How do you hold on to a surface that is both greasy and charged? Our target, a DUF3263 domain-containing protein from Nocardiaceae, offers a long helix where arginines sit among hydrophobic side chains, with a tryptophan-bearing loop nearby. A binder has to cover the nonpolar patches without leaving charges stranded.

Here is the target: MDRETDIIDFARRWRHWGGGSESDIFVEFGLTSREYFERLEALVNRGALANQPVEIRQEIRDICRARLASAHRRTTMIDGACARDHAG

And here is our starting design, a three-helix minibinder of 91 residues: MSEEIRRRVKELKSLMFKALDYIELASELLDAGIGRDLAGMTIASARGTLEDIERELPEIADKVDREEYDHLVMFARHLIERYNEVVERYS

A model of the two together, with the target as the first chain:
């Protein structure tokens, strides 16, 4: 699919910049960083980038893990900040 | 020694992702108009992490290949730019 190819191409282009900023991801795909990296990780797990050096595949996996962990932490912290503001 | 340099590069990349996490958290809080105290604390944490990155990066310049070093510099510059944008929005 063209969408899946675009997700992979974006990942290869941005791998030296932490996988791309949230704003760049939203402009390109209309996705949050969580949605994008979940789709990217799923594509890689299904064999995307199998024709690339293992180093590139592993680097992109490592980026996905780092960005998904960050997205989860941010959700938790945003929810907490929202609750405190409403209480006050 | 080669193992030590690999560990240092891995740690440096970890700091870069940590800085990115702080920067994006601050940006998201500012977008939502909530948690201004947390946003300020997060900006301070990003600055401290960037200072650590800036201190470590030149220490490995002659210990990794030039292309890898250039990519690390590219990432660090990207982070500094994103940090400066968030600071501007916060002030």
């Amino acid at each position: 699919m063209d969408r899946e190819t675009d997700i992979i191409d974006f990942a290869r282009r941005w791998r030296h910049w932490g996988g791309g900023s949230e704003s760049d991801i939203f402009v390109e795909f209309g996705l949050t960083s969580r949605e994008y990296f979940e789709r990217l990780e799923a594509l890689v797990n299904r064999g995307a980038l199998a024709n690339q050096p293992v180093e590139i595949r592993q680097e992109i996996r490592d980026i996905c893990r780092a960005r998904l962990a960050s997205a989860h932490r941010r959700t938790t912290m945003i929810d907490g900040a929202c609750a405190r503001d409403h209480a006050g | 020694m080669s193992e030590e340099i690999r560990r240092r590069v891995k740690e440096l990349k970890s700091l870069m992702f940590k800085a990115l996490d702080y920067i994006e958290l601050a940006s998201e809080l500012l977008d939502a108009g909530i948690g201004r105290d947390l946003a300020g604390m997060t900006i301070a944490s990003a600055r401290g992490t960037l200072e650590d990155i800036e201190r470590e990066l030149p220490e490995i310049a002659d210990k990794v290949d030039r292309e890898e070093y250039d990519h690390l510099v590219m990432f660090a510059r990207h982070l500094i730019e994103r940090y400066n944008e968030v600071v501007e929005r916060y002030s």

Every structure here, and every verdict on whether binding rises, falls or holds, comes from computation rather than measurement. Each round edits the running best, initially the starting design, and is compared with it.

## Round 1: Positions 24 and 34

Predicted affinity for the target after E24Q and I34Y is reduced. On the binder's first helix, Glu24 forms salt bridges with target Arg67 and Arg74 and a hydrogen bond to the backbone of target Glu22. Glutamine gives these up, though it also removes a repulsion with Glu22. In the following loop, Tyr34 keeps isoleucine's contacts with target Ala81 and Cys82 and adds Ile78 and Asp85. We cannot tell which edit costs more, and neither is kept.

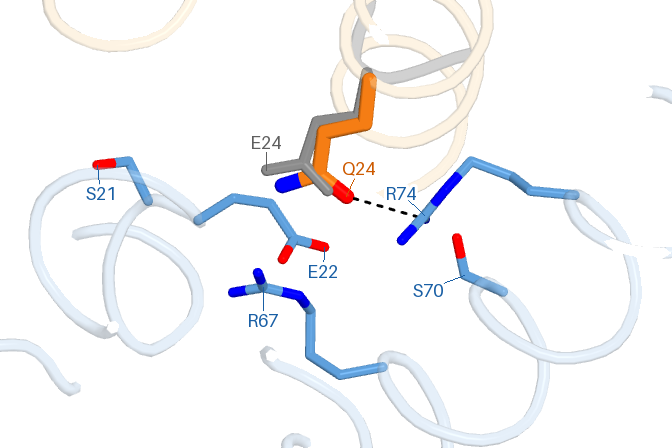
E24Q near target Glu22, Arg67 and Arg74, with the old side chain gray, the new one orange and the target's residues blue. Only one of the repeated predictions is pictured each time, with dashes for its possible hydrogen bonds; the text follows the consensus of the predictions, so the two can differ.

## Round 2: Position 34

With I34L in place, the binder is predicted to underperform the running best. Isoleucine rests against target Ala81 and Cys82, whereas leucine only grazes Ile78 and Cys82. These side chains are isomers, so the difference probably lies in shape, with branching near the backbone suiting this spot. Ile34 stays.

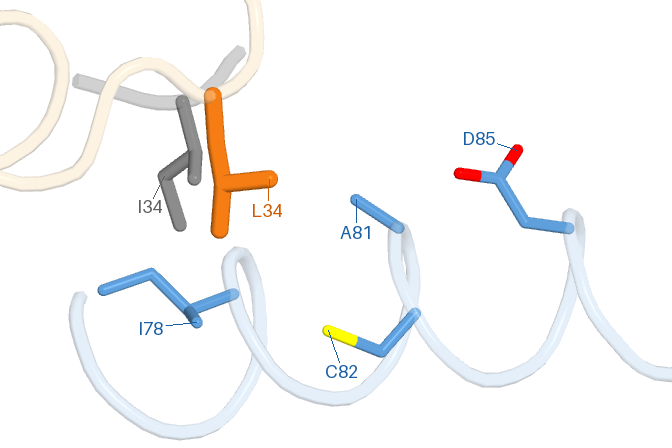
I34L beside target Ile78, Ala81 and Cys82.

## Round 3: Position 75

Carrying F75W, the binder is expected to bind far better than the running best. On the third helix, tryptophan meets the same target residues as phenylalanine, Trp17 and Gly18, while binder His78 gains contact with target Trp14. Glycine has no side chain, so the broader ring may cover more of the exposed loop backbone. We carry F75W forward.

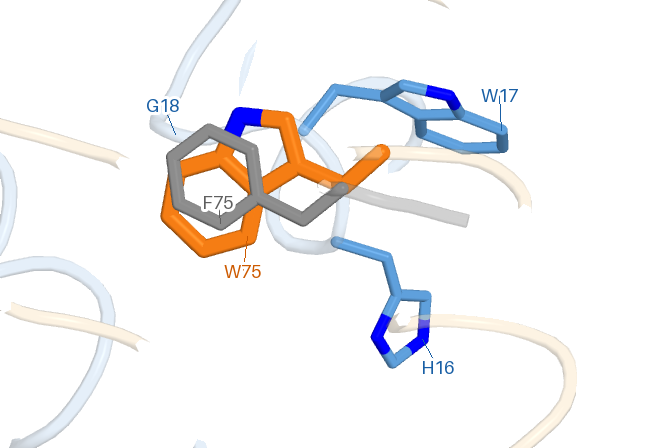
F75W beside target His16, Trp17 and Gly18.

## Round 4: Positions 21 and 75

Adding D21E and W75L, we see modelled engagement with the target likely fade sharply. The variant cannot be placed reliably, so we reason from the old contacts. Binder Asp21, on the first helix, touches target Ser70 and pairs with Arg73 and Arg74; glutamate keeps the charge but moves it outward. Leucine removes the ring lying against target Trp17 and Gly18. Either could be responsible, and both are dropped.

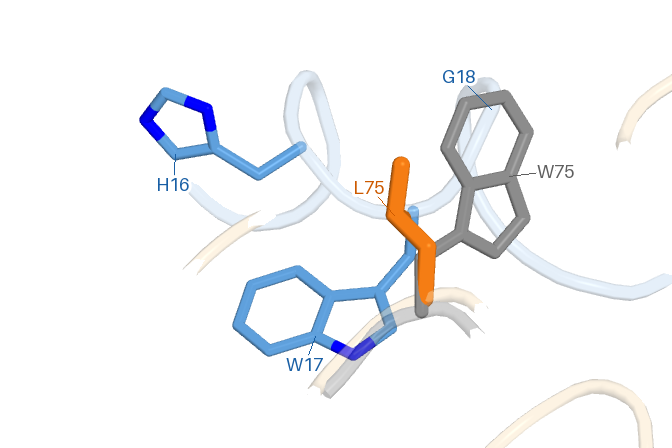
W75L near target Trp17 and Gly18, with the variant laid onto the earlier design's pose.

## Round 5: Positions 21 and 38

Computed affinity after D21L and L38F is greatly reduced, and the model settles on no trustworthy arrangement. Leucine at 21 cannot make aspartate's salt bridges with target Arg73 and Arg74. On the second helix, binder Leu38 touches target Met77, where a rigid phenyl ring might be too bulky. Both explanations are inferences, and we keep neither edit.

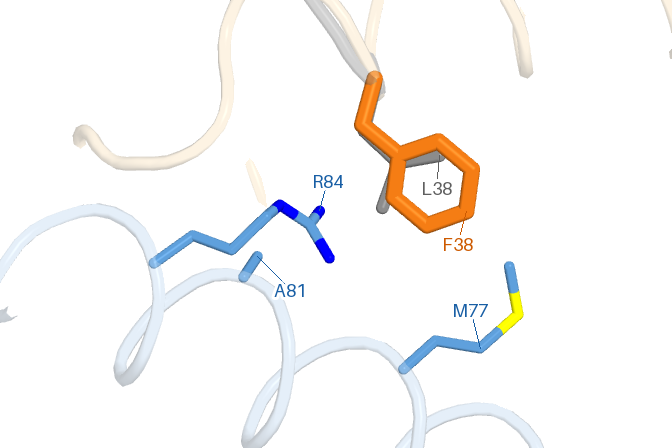
L38F near target Met77, Ala81 and Arg84, with the variant laid onto the earlier design's pose.

## Round 6: Positions 29 and 74

With L29V and M74H in place, the binder falls far short of the running best in the prediction. Val29, on the first helix, sits against target Ile78, which leucine only brushed. The more polar His74, on the third, still meets target Trp17. Elsewhere, binder Gly35 loses its backbone hydrogen bond to target Asp85, and binder Leu38 leaves target Met77. That end of the interface seems to loosen, though we cannot say through which edit. Both are discarded.

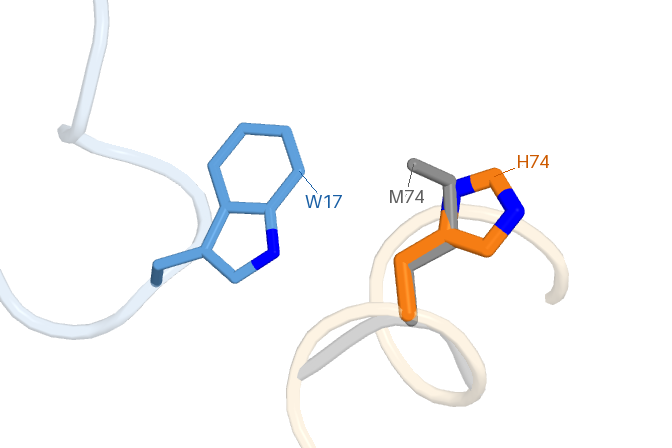
M74H beside target Trp17.

## Round 7: Positions 13 and 24

Carrying K13Y and E24R on its first helix, the binder is predicted to bind worse than the running best. It also docks differently. Lys13 had only slight contact with target Glu59, while Tyr13 lies against target Phe26, Val27 and Gly30. Arg24 forms a salt bridge with target Glu22 but sits near the positive Arg74, so charge reversal trades one repulsion for another. We keep neither edit.

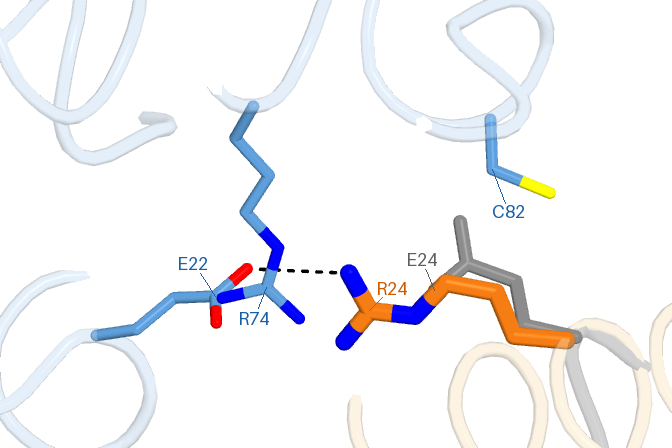
E24R with target Glu22, Arg74 and Cys82, the old binder laid onto the new pose.

## Round 8: Positions 20 and 78

The L20N and H78M variant's engagement with the target likely intensifies, according to the model. On the first helix, Asn20 largely gives up leucine's contact with target Arg67. On the third, Met78 meets target Trp14 and Trp17 as histidine did, and its flexible, nonpolar chain may fit those rings better. Binder His71 gains packing and a backbone hydrogen bond with target Trp17.

Notice that binder Glu24 loses its salt bridges, which suggests they are dispensable. We cannot divide the credit, and both edits go forward.

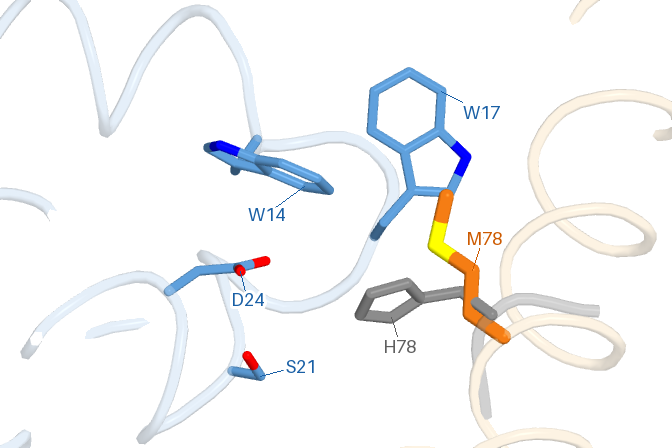
H78M beside target Trp14 and Trp17.

## Round 9: Positions 24 and 38

Predicted affinity after E24R and L38E is steeply reduced, with no dependable picture of the complex. In the old arrangement, Arg24 would bring positive charge close to target Arg74. Glu38 would put a carboxylate where leucine meets target Met77, and shielding an unpaired charge from water is costly. The running best stands.

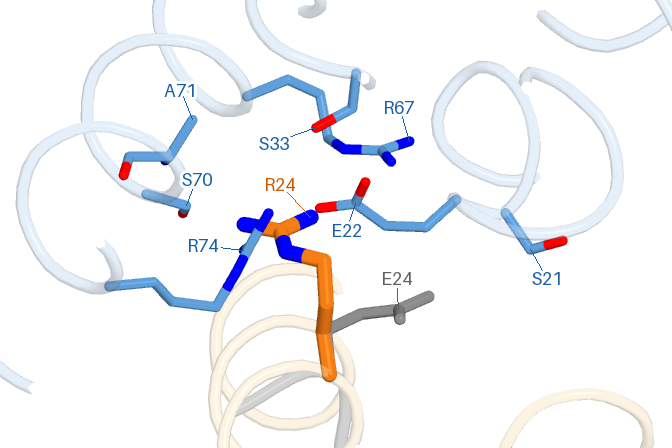
E24R near target Glu22, Arg67 and Arg74, with the variant laid onto the earlier design's pose.

## Round 10: Positions 22 and 71

With Y22F and H71Q in place, the binder is computed to underperform the running best. Position 22, on the first helix, makes no lasting target contact either way. On the third, Gln71 preserves histidine's hydrogen bond and packing with target His16 but loses both with Trp17. Binder Met78 also slips off target Trp14. The histidine ring may help seat this helix, although Y22F could act indirectly. Neither edit is retained.

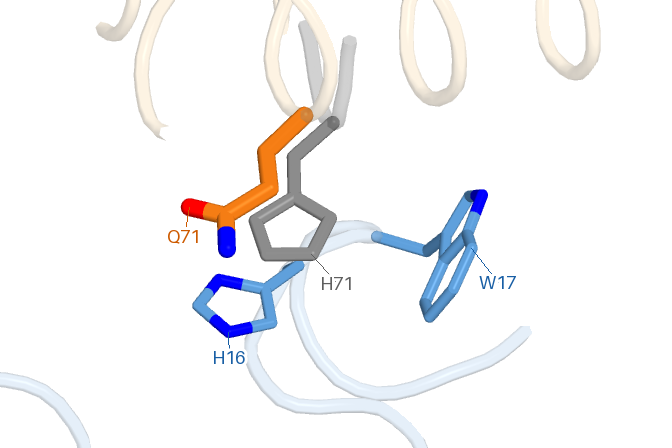
H71Q beside target His16 and Trp17.

## Round 11: Positions 24 and 75

Carrying E24K and W75M, the binder is expected to bind far worse than the running best. Its position on the target becomes uncertain. Lysine would again place positive charge by target Arg74, and methionine lacks the flat face that tryptophan offers target Trp17 and Gly18. Either or both may matter, and we set them aside.

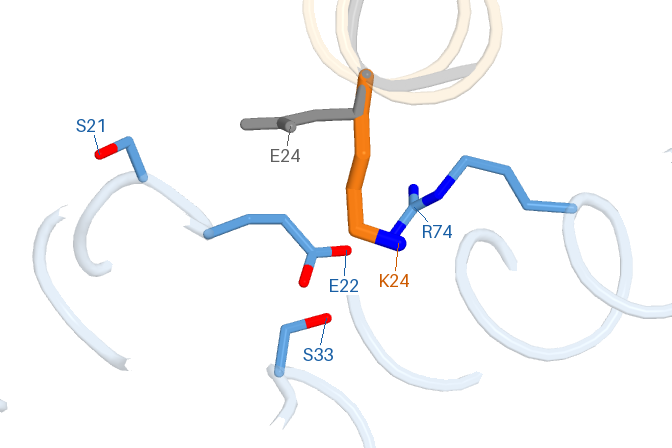
E24K near target Glu22 and Arg74, with the variant laid onto the earlier design's pose.

## Round 12: Positions 24 and 82

With E24L and R82S, predicted engagement likely intensifies. Leu24 gives up glutamate's hydrogen bond but still nestles against target Glu22 and Arg74, presumably along their hydrocarbon stems, without repelling either. Binder Glu28 gains packing with Arg74 and is no longer close to Glu22. On the third helix, Ser82 abandons arginine's contact with target Ser21, and binder Met78 loses target Trp14. Relief of repulsion is a plausible explanation, but neither edit is tested alone. Both go forward.

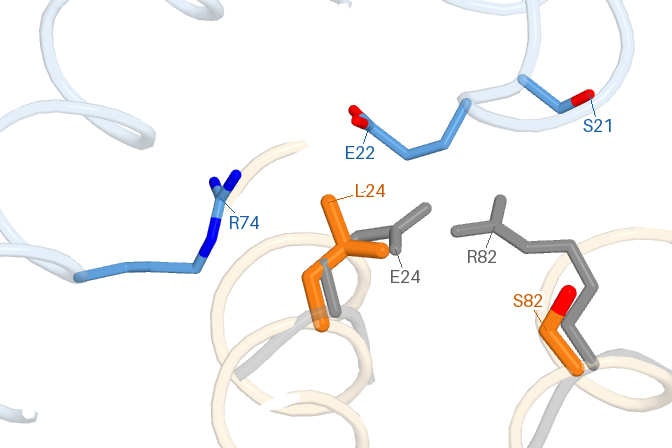
E24L and R82S, with target Ser21, Glu22 and Arg74.

## Round 13: Positions 21 and 29

Modelled affinity after D21E and L29M is greatly reduced, and no convincing docking emerges. In the running best, Asp21 hydrogen-bonds to target Ser70 and pairs with Arg73, while Leu29 touches target Ile78. Both replacements reach farther and may upset that fit. D21E again accompanies a large loss, but again with a second edit. We keep neither.

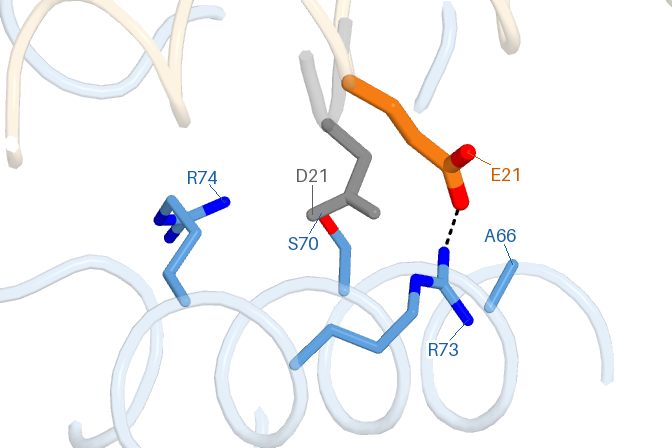
D21E near target Ser70, Arg73 and Arg74.

## Round 14: Positions 22 and 78

With Y22D and M78F in place, the binder is predicted to trail the running best by a wide margin. Phe78 contacts target Ser21 instead of Trp17, so an aromatic side chain does not automatically find an aromatic partner. Asp22, like the tyrosine before it, stays clear of the target, so contacts do not explain any part it plays. Both edits are dropped.

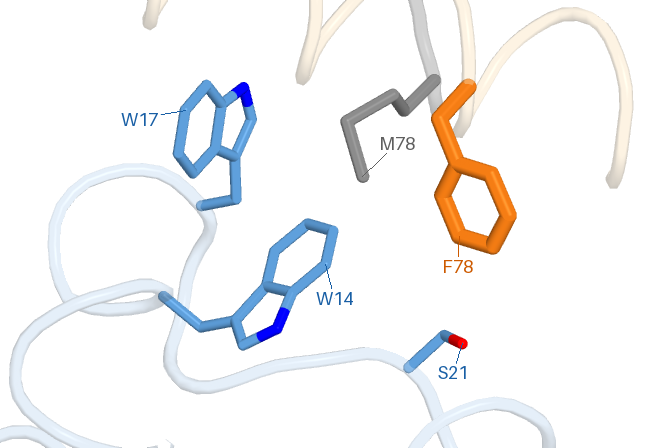
M78F with target Trp14, Trp17 and Ser21.

## Round 15: Position 78

Carrying M78V alone, the binder is computed to bind far worse than the running best. Methionine reaches target Trp17, whereas valine makes no persistent target contact. It is probably too short, and its branching is also less favorable in a helix. Being hydrophobic is apparently not enough here, and Met78 stays.

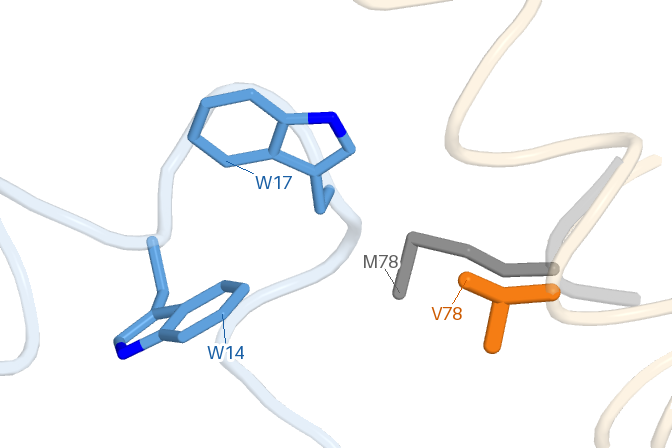
M78V near target Trp14 and Trp17.

## Round 16: Positions 25 and 29

The L25V and L29E variant's engagement likely fades sharply in the prediction, which offers no reliable placement. On the first helix, Leu25 spans target Arg74, Met77 and Ile78, and Leu29 adjoins Ile78. Valine would shorten that cover, while glutamate would bring charge to a greasy patch. Neither edit is kept.

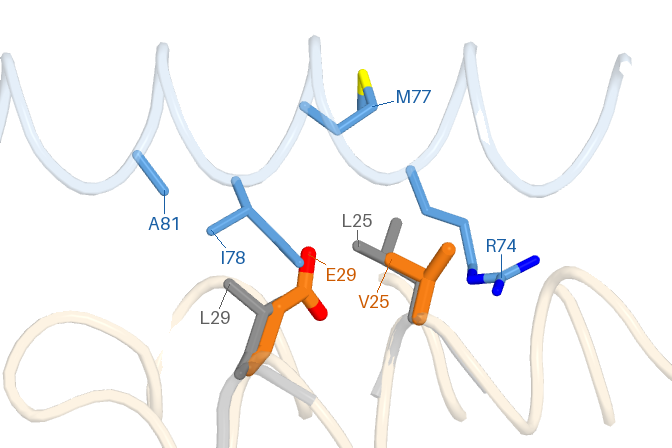
L25V and L29E near target Arg74, Met77 and Ile78, with the variant laid onto the earlier design's pose.

## What this target wants

Our overall best comes from round 12 and carries L20N, E24L, F75W, H78M and R82S. It is predicted to bind far better than the start, with a confidently modelled interface.

Here is its sequence: MSEEIRRRVKELKSLMFKANDYILLASELLDAGIGRDLAGMTIASARGTLEDIERELPEIADKVDREEYDHLVMWARMLIESYNEVVERYS

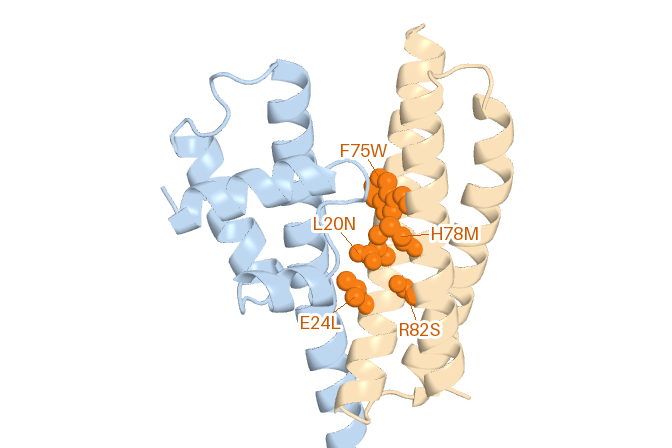
The whole final complex, with the target pale blue, the binder pale orange and side chains that differ from the start as orange spheres.

Around target Trp17, the predictions favor a broad aromatic ring at binder position 75, where tryptophan gives the clearest single gain. They also favor a long, flexible side chain at 78, as in methionine, with binder Met74 and the hydrogen-bonding His71 alongside.

Along the target helix, they favor retaining the binder's hydrophobic cover: Leu25, Leu29 and Leu38 over target Met77 and Ile78, and the branched Ile34 against target Ala81 and Cys82. Binder Phe17, never varied, covers target Gly18, Ile63, Ala66 and Arg67.

For polar contacts, the favored design keeps the short, acidic Asp21 by target Ser70 and Arg73. Binder Glu28 pairs with target Arg74, Lys13 with target Glu59, and the Gly35 backbone with target Asp85. Between the opposite charges of target Glu22 and Arg74, it uses a nonpolar leucine at 24.

The predictions argue against valine at 78 and leucine at 34. More tentatively, since these edits come in pairs, they discourage positive charge at 24, acids at 29 or 38, replacing Asp21, and giving up the ring at 75.